Changing an antibody against a Streptomyces acyl carrier protein

The target is an acyl carrier protein from Streptomyces: MTTPATRPIRESLVTWLTERVAAHVRKAPEEIQPTEPMSSYGLDSIGATSLLVQIEERVGRELDANVPWEYPTIDALTDFVMQLETSDSTGAV

The starting binder is an antibody Fv: VH: QVQLQESGPGLVKPSETLSLTCAVSGYSIGSGYNWGWIRQPPGKGLEWIGSIYPGGYINYNPSLKSRVTISVDTSKNQFSLKLSSVTAADTAVYYCAGKHIVRSGFLNWGQGTLVTVSS VL: QSVLTQPPSVSAAPGQKVTISCSGSSSNIGNLDVSWYQQLPGTAPKLLIYDNNKRASGIPDRFSGSKSGTSATLGITGLQTGDEADYYCGTFDESLGWVFGGGTKLEIK

Predicted starting complex, target first:
């Protein structure tokens, strides 16, 4: 009951991140591949910092500045956010 | 408390594959941590080899990427390193380490295991 | 050659203080968080400082961290003979992944 990791939730996060990245790099969301490095679309340090702030607001906690660099694709970053949204139920912290 | 323990052969012949396993106790490896391999040649500094992240994303040191495979076995609560085509330059103490996904540092370290590459 | 530059050694007497510097670039220390590690002889590294200036659990407050621009500093006050060790800075690099300094040997006279 408390395992929220389902396909609809993941697809929603991919869409949400894709829209944020697309806005930062000034492309349509359809041009963004979740498997490609966000930097390959021109996401720079300013965009990465802004994306991090948006993720922090979503998950309700401060995050390591490394996050958008350690998780350089939308797929990787999606999986990271899913872990954060379920971590309290696992005792990860 | 998360505890890490390396295991594997201490001697590997040149051109062969170095293979190590890290057993994790006190925590389920499937979530919450990035699990990494870091090595230290005798008398030298630390070199990050790569990390496996929750969800299965793997990040490798670019200088080693062509020779490295990192994998996880959640049923055994273990993660592993394979480094192919080794030379004497790969002789080092190999550490497994854990970094919590919300902090910037590697908090948990194994004791380290010396791997010597020698004929 | 380390991406992050540390002095090879520093020394001081018991009870005094030292600082250990770590110099990087905008692709690492300038934009990303720094951690510090103590390695006592024959042992694994031990995390002292994470997120630039936060002490790991159980680390006494005589250890401190800071950064400015592309450089980071570990401060140790009230030096004890048990502090004799190698000290490493570490950070994530935007292109290289995790990178560490070459290490600084602290010698207590």
């Amino acid at each position: 009951m408390t395992t929220p990791a389902t396909r609809p939730i993941r697809e929603s996060l991919v869409t949400w991140l894709t829209e944020r990245v697309a806005a930062h790099v000034r492309k349509a969301p359809e041009e963004i591949q979740p498997t490609e490095p966000m930097s390959s679309y021109g996401l720079d340090s300013i965009g990465a910092t802004s994306l991090l702030v948006q993720i922090e607001e979503r998950v309700g906690r401060e995050l390591d500045a490394n996050v958008p660099w350690e998780y350089p694709t939308i797929d990787a970053l999606t999986d990271f956010v899913m872990q954060l949204e379920t971590s309290d139920s696992t005792g990860a912290v | 408390q998360v505890q890490l323990q390396e295991s594997g052969p201490g001697l590997v012949k040149p051109s062969e594959t170095l293979s190590l396993t890290c057993a994790v106790s006190g925590y389920s490896i499937g979530s919450g941590y990035n699990w990494g391999w870091i090595r230290q040649p005798p008398g030298k500094g630390l070199e990050w080899i790569g990390s496996i992240y929750p969800g299965g994303y793997i990040n490798y040191n670019p200088s080693l990427k062509s020779r490295v495979t990192i994998s996880v076995d959640t049923s055994k609560n273990q993660f592993s390193l394979k480094l192919s085509s080794v030379t004497a330059a790969d002789t080092a103490v190999y550490y497994c380490a854990g970094k919590h996904i919300v902090r910037s540092g590697f908090l948990n370290w194994g004791q380290g295991t010396l791997v010597t590459v020698s004929s | 050659q380390s991406v992050l530059t540390q002095p090879p050694s520093v020394s001081a007497a018991p009870g005094q203080k030292v600082t250990i510097s770590c110099s990087g670039s905008s692709s690492n220390i300038g934009n990303l968080d720094v951690s510090w590690y103590q390695q006592l002889p024959g042992t694994a590294p031990k995390l002292l400082i994470y997120d630039n200036n936060k002490r790991a659990s159980g680390i006494p407050d005589r250890f401190s961290g800071s950064k400015s621009g592309t450089s980071a500093t570990l401060g140790i006050t009230g030096l004890q003979t048990g502090d004799e060790a190698d000290y490493y800075c570490g950070t994530f690099d935007e292109s290289l992944g995790w990178v560490f300094g070459g290490g600084t040997k602290l010698e207590i006279k």

All structures and binding outcomes here are computational predictions, and none comes from an assay.

Should H:N34D be avoided, going by the predictions? (H: and L: mark the binder's heavy and light chains, each numbered sequentially; target residues have no prefix.)

Result: Yes, predicted binding drops sharply. H:N34, in CDR-H1, hydrogen bonds to Y71, and with aspartate there the complex cannot be modelled reliably. Aspartate has a similar shape but cannot donate a hydrogen bond, and it would probably bring a negative charge close to E70. The starting design remains the best so far.

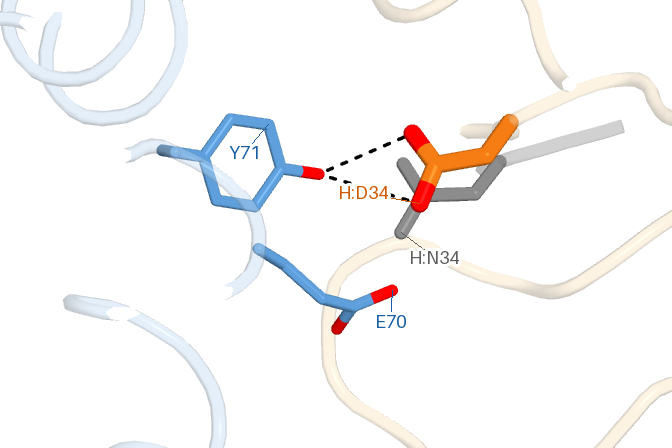
H:N34D near E70 and Y71, with the old side chain in gray, the new one in orange and the target's residues in blue. The close-ups each come from a single predicted structure, whose polar contacts are dashed; the description keeps to bonds found in a majority of the models.

Assuming the H:G55V variant were built, would it be expected to beat the best design so far?

Result: Probably not; it would fall short. H:G55 in CDR-H2 only grazes D79, whereas valine packs against it. A nonpolar group is a poor partner for a carboxylate, and the loop may also depend on glycine's backbone freedom. Glycine stays.

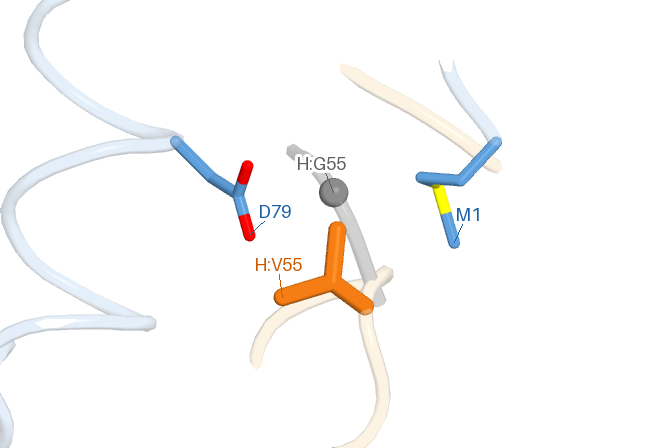
H:G55V with target residues M1 and D79.

Does H:Y27T render the binder less effective in the predictions?

Result: No, more effective. The CDR-H1 tyrosine only brushes A92, near the target's C-terminus, and the smaller threonine makes no lasting contact with the target. Little is given up, but the contacts do not explain the gain. H:Y27T is carried forward.

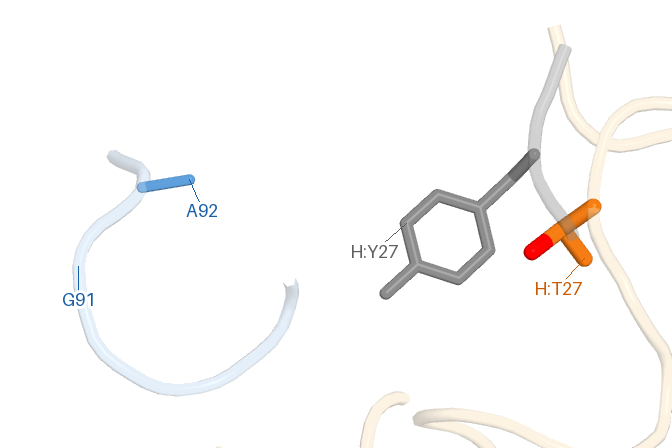
H:Y27T with target residues G91 and A92.

Is the H:I101G variant predicted to be a poorer binder than the best design so far?

Result: Yes, a far poorer binder. H:I101 in CDR-H3 rests on F80 and Q83, on one face of a target helix. With glycine, no dependable binding arrangement emerges. Losing the side chain probably uncovers a hydrophobic patch and loosens the loop, so isoleucine is kept.

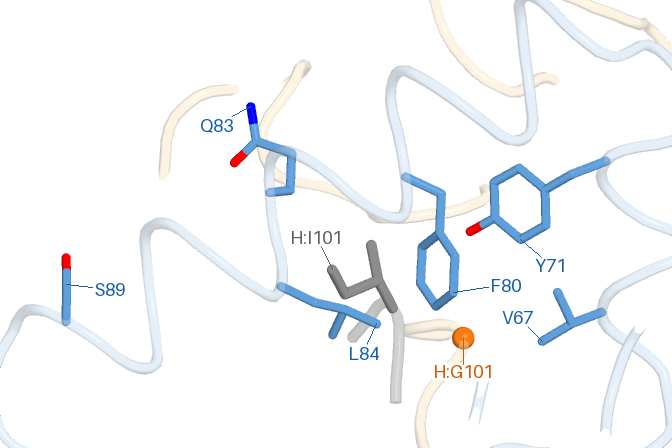
H:I101G with nearby target residues, including F80, Q83 and L84.

Should the combination of H:S31T, L:N31M and L:D33G be avoided?

Result: Yes, modelled binding falls steeply. In CDR-H1, threonine packs on Q83, which serine hardly reached. In CDR-L1, methionine lies against W69, where asparagine only skimmed S45 and A65. Glycine at L:33 removes a negative charge near D64 and retains the backbone hydrogen bond to N66, but gives up aspartate's bond to the A65 backbone. That loss, or a floppier loop, may outweigh the added packing, though no single change can be blamed. None is kept.

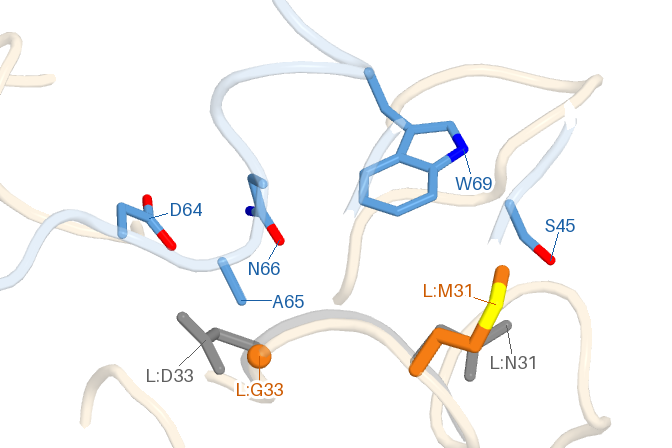
L:D33G and L:N31M with target residues S45, D64, A65, N66 and W69.

Assuming the L:E94Y variant were built, would it be expected to outdo the best design so far?

Result: Probably not; it would bind less well. Both glutamate and tyrosine at this CDR-L3 position pack on W69. An aromatic ring might seem a natural partner for tryptophan, but it gains no new contact, and the reason for the decline is unclear. The change is dropped.

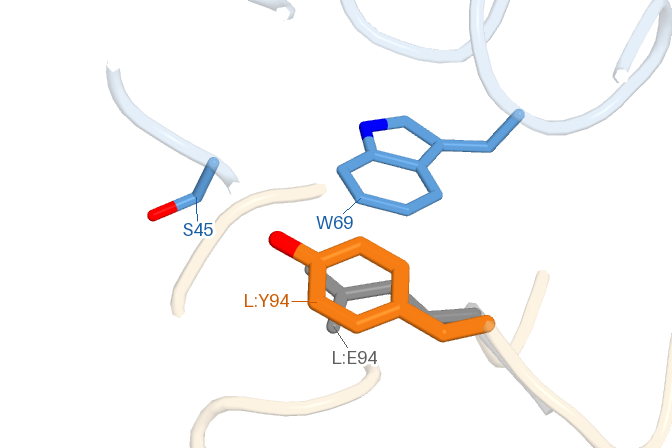
L:E94Y with target residues S45 and W69.

Do H:G55R, L:D51Y and L:F92L together render the binder less effective in the model?

Result: Yes, much less effective. Arginine at H:55 reaches D79 no better than glycine does. Tyrosine at L:51, in CDR-L2, replaces an acid close to D64 and packs on that residue. In CDR-L3, leucine at L:92 contacts N66 and W69, where phenylalanine covered W69 and E70. E70 also loses its hydrogen bonds to H:Y53 and L:W98, along with its packing against L:W98. A weaker hold on E70 is a plausible cause, but the three changes cannot be separated here, and all are discarded.

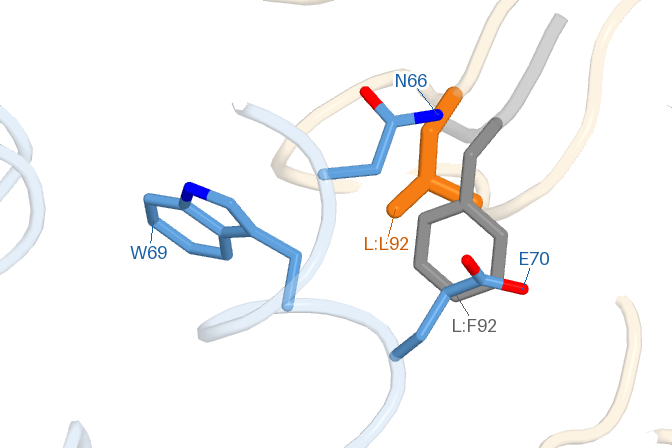
L:F92L with target residues N66, W69 and E70.

Is the H:Y53V variant a poorer predicted binder than the best design so far?

Result: No, it is a far better binder. The CDR-H2 tyrosine hydrogen bonds to E70 and packs on both E70 and Y71, while valine touches only Y71. Its neighbours, however, do more: H:N34 gains a hydrogen bond to E70 and packing on Y71, and H:Y57 extends its contact to T73. The bulky ring may have been keeping this stretch of the target from settling against the heavy chain. H:Y53V joins H:Y27T in the best design so far.

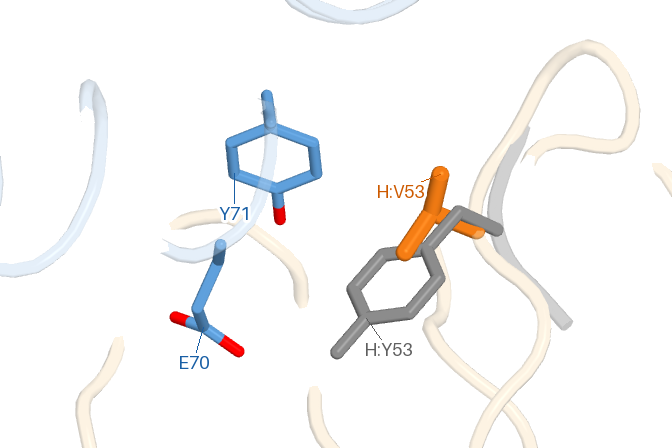
H:Y53V with target residues E70 and Y71.

Should H:G55A be avoided?

Result: Yes, computed binding drops. Where glycine scarcely meets D79, alanine packs on D75 and D79 and forms a backbone hydrogen bond to D79. H:P54 also picks up Y71, D79 and F80. Yet H:G30 loses its backbone hydrogen bond to Q83, and H:Y57 leaves A76. Even a methyl group seems enough to shift the fit, which agrees with the valine outcome. Glycine stays again.

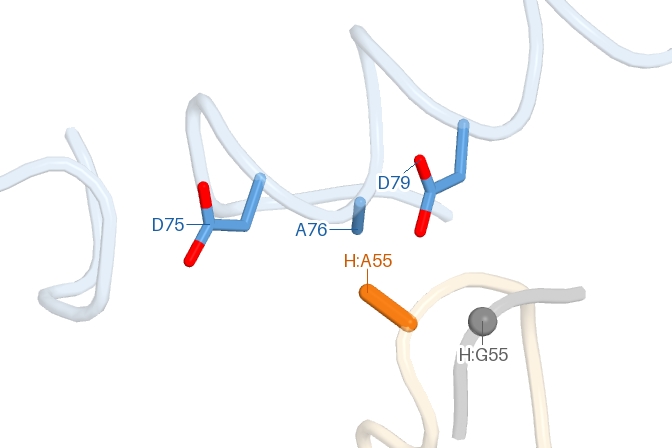
H:G55A with target residues D75, A76 and D79.

Assuming the L:D33W variant were built, would it be expected to surpass the best design so far?

Result: Probably not; it would fall short. Aspartate sits near the like-charged D64 but hydrogen bonds to the A65 backbone and, through its own backbone, to N66. Tryptophan instead spreads over E62, L63 and D64, with a backbone hydrogen bond to D64. In CDR-H3, H:V102 gains L84, and H:R103 bonds to the T90 backbone while approaching the like-charged R61. Meanwhile H:G30 loses its bond to Q83, H:N34 its packing on Y71, and L:L32 its packing on W69. The new contacts apparently do not repay these losses, and this design is set aside.

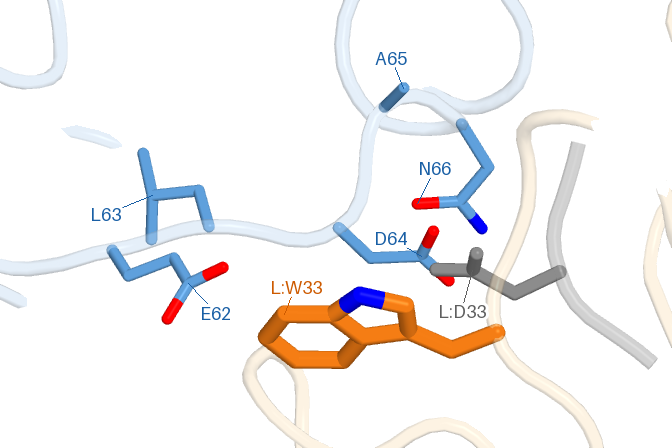
L:D33W with the target loop from E62 to N66.

Does H:Y57F render the binder less effective, as predicted?

Result: Yes, far less effective. H:Y57 in CDR-H2 lies across P72, T73 and A76, and the phenylalanine variant yields no trustworthy model of the complex. Only a hydroxyl is removed, which suggests that the ring needs a polar tip here, although its packing contacts do not show why. Tyrosine is retained.

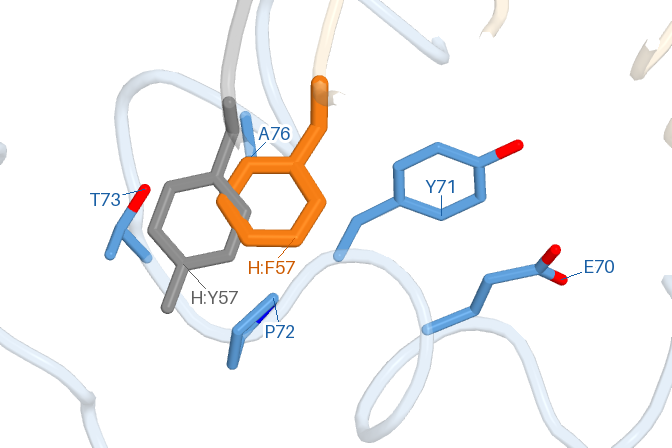
H:Y57F with nearby target residues, including P72, T73 and A76.

Is the L:L32M variant expected to be a poorer binder than the best design so far?

Result: Yes, a poorer binder. Leucine in CDR-L1 packs on A65, N66 and W69, and the more flexible methionine holds only the last two. H:I101 gains L84 and H:S104 forms a backbone hydrogen bond to D64, but H:N34 stops packing on Y71. With these neighbours, leucine seems to fill the space better, and the design is not taken forward.

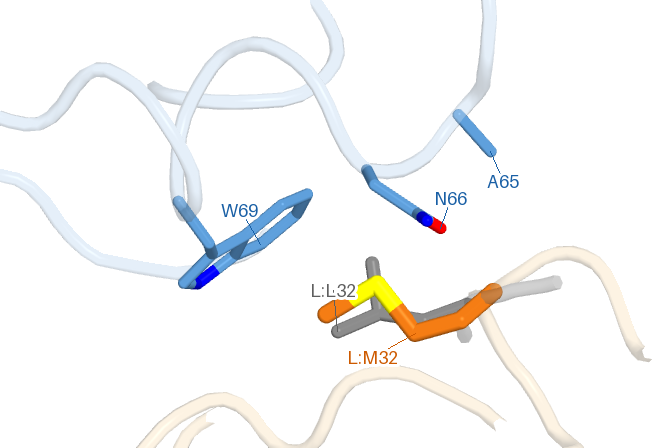
L:L32M with target residues A65, N66 and W69.

Should the combination of H:S31N, H:N59R and L:F92T be avoided?

Result: Yes, predicted binding drops greatly. Beforehand, H:S31 makes glancing contact with Q83, H:N59 in CDR-H2 hydrogen bonds to the E70 backbone, and L:F92 covers W69 and E70. Afterwards, the binder cannot be placed with confidence. Two of the changes disturb partners of E70, a possible explanation, but none is tested alone. All three are rejected.

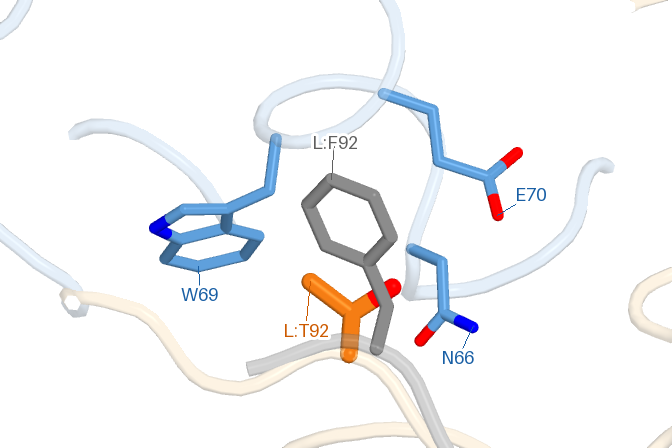
L:F92T with target residues N66, W69 and E70.

Assuming a variant with L:L32M, L:D33W and L:E94I were built, would it be expected to beat the best design so far?

Result: Most likely, yes. Methionine keeps leucine's contacts with A65 and N66 but releases W69. Tryptophan again trades aspartate's hydrogen bonds for packing on E62, L63 and D64 and a backbone bond to D64. Isoleucine packs on W69 as glutamate did, without the hydrogen bond to S45. Elsewhere, H:N59 gains packing on E70, H:R103 bonds to the T90 backbone, and L:D51 no longer sits close to D64. H:K99 loses its salt bridge to E70, and H:N34 its packing on Y71.

Two acids are thus removed from a binder facing an acidic surface, which may help. Still, L:L32M and L:D33W each lowered predicted binding alone, and L:E94I has no design of its own, so the credit belongs to the set. All three are carried forward.

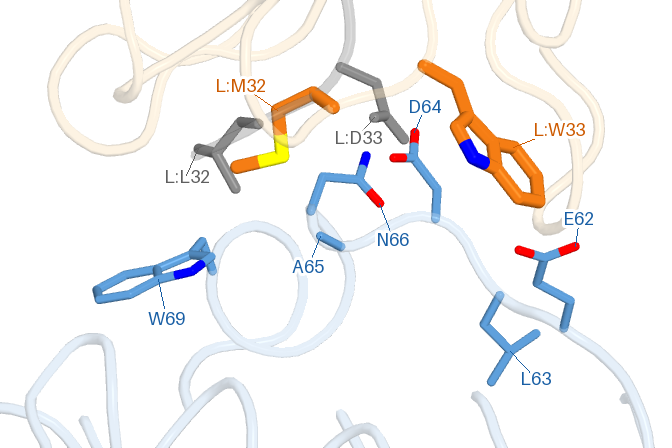
L:D33W and L:L32M with the target loop from E62 to N66, and W69.

Does L:F92L on its own render the binder less effective in the predictions?

Result: Yes, much less effective. Leucine touches the same N66, W69 and E70 as phenylalanine, and the salt bridge from H:K99 to E70 even returns. These contacts do not account for the drop; perhaps the broad, flat ring fits against W69 and supports the surrounding loops as leucine cannot. Phenylalanine stays.

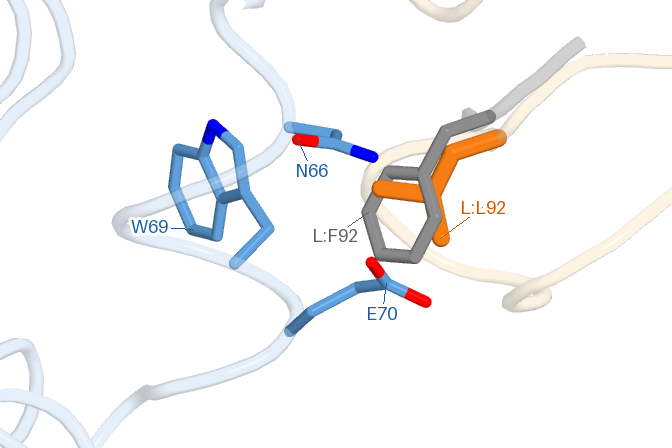
L:F92L with target residues N66, W69 and E70.

Is the L:S57Y variant a poorer modelled binder than the best design so far?

Result: No, a roughly equivalent binder. L:S57 in CDR-L2 forms a backbone-to-backbone hydrogen bond with V93, the target's last residue, which tyrosine only brushes. Chain ends are often mobile, so this bond may be worth little. With no gain, serine is kept.

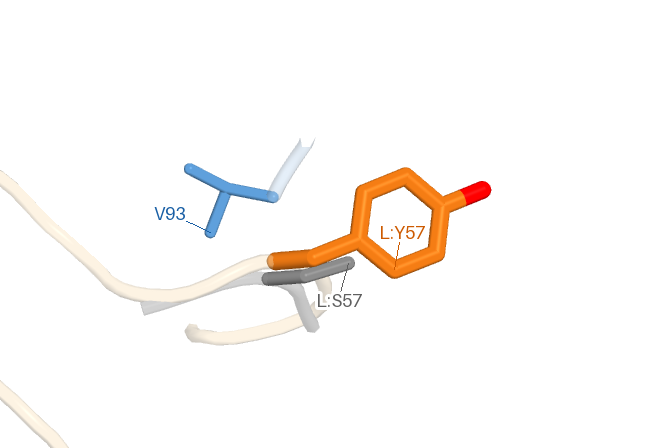
L:S57Y with target residue V93.

Should the combination of H:R103N, L:F92M and L:I94L be avoided?

Result: Yes, computed binding falls a long way. Asparagine at H:103 keeps the contact with V93 and removes the like charge near R61, but loses the bond to the T90 backbone. Methionine at L:92 holds N66 and E70 but not W69, while leucine at L:94 packs on W69 as isoleucine did. The heavy chain gains contacts with Y71, D79 and P37, yet H:G32 and H:P54 let go of Q83, and H:Y57 of A76. The decline fits the other designs lacking L:F92, though the other two changes may contribute. None is adopted.

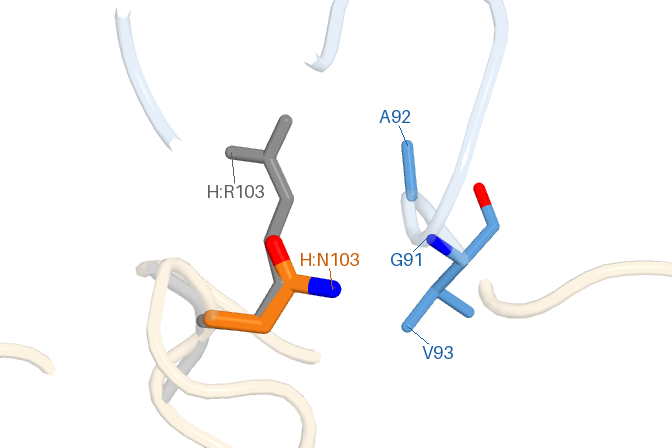
H:R103N with target residues G91, A92 and V93, the old binder laid onto the new pose.

The best design overall carries H:Y27T, H:Y53V, L:L32M, L:D33W and L:E94I. It is predicted to bind far better than the starting design, and its interface is modelled with confidence.

Its sequence is: VH: QVQLQESGPGLVKPSETLSLTCAVSGTSIGSGYNWGWIRQPPGKGLEWIGSIVPGGYINYNPSLKSRVTISVDTSKNQFSLKLSSVTAADTAVYYCAGKHIVRSGFLNWGQGTLVTVSS VL: QSVLTQPPSVSAAPGQKVTISCSGSSSNIGNMWVSWYQQLPGTAPKLLIYDNNKRASGIPDRFSGSKSGTSATLGITGLQTGDEADYYCGTFDISLGWVFGGGTKLEIK

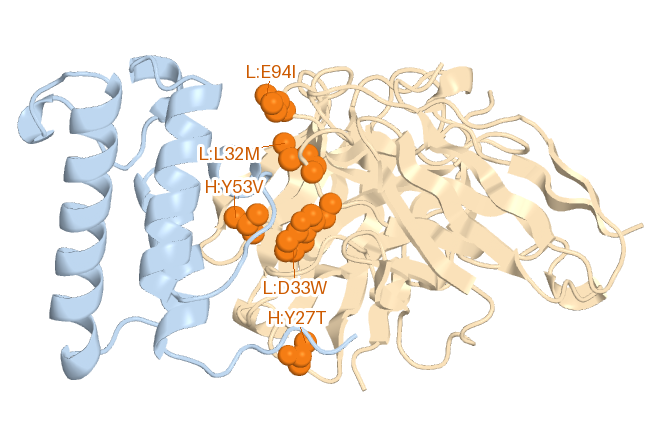
The whole final complex, with the target in pale blue, the binder in pale orange and the side chains that differ from the start as orange spheres.

Around W69, E70 and Y71, the predictions favor a mix of close packing and neutral hydrogen-bonding groups: an aromatic ring at L:F92, asparagine at H:N34, and a compact hydrophobic residue at H:V53. H:N59 and L:W98 add hydrogen bonds to E70, while a salt bridge to it appears dispensable. Along P72 to L84, they favor tyrosine with its hydroxyl at H:Y57, glycine at H:G55, and a hydrophobic side chain at H:I101, with H:G32 and H:P54 holding Q83.

Over E62 to W69, they favor the nonpolar trio L:M32, L:W33 and L:I94, supported only as a set. At the edge, threonine is preferred to tyrosine at H:27, and L:57 accepts either serine or tyrosine. The predictions argue against an acid at H:34, added bulk at H:55, and trimming H:Y57, H:I101 or L:F92, and they show that extra contacts alone do not promise a better binder.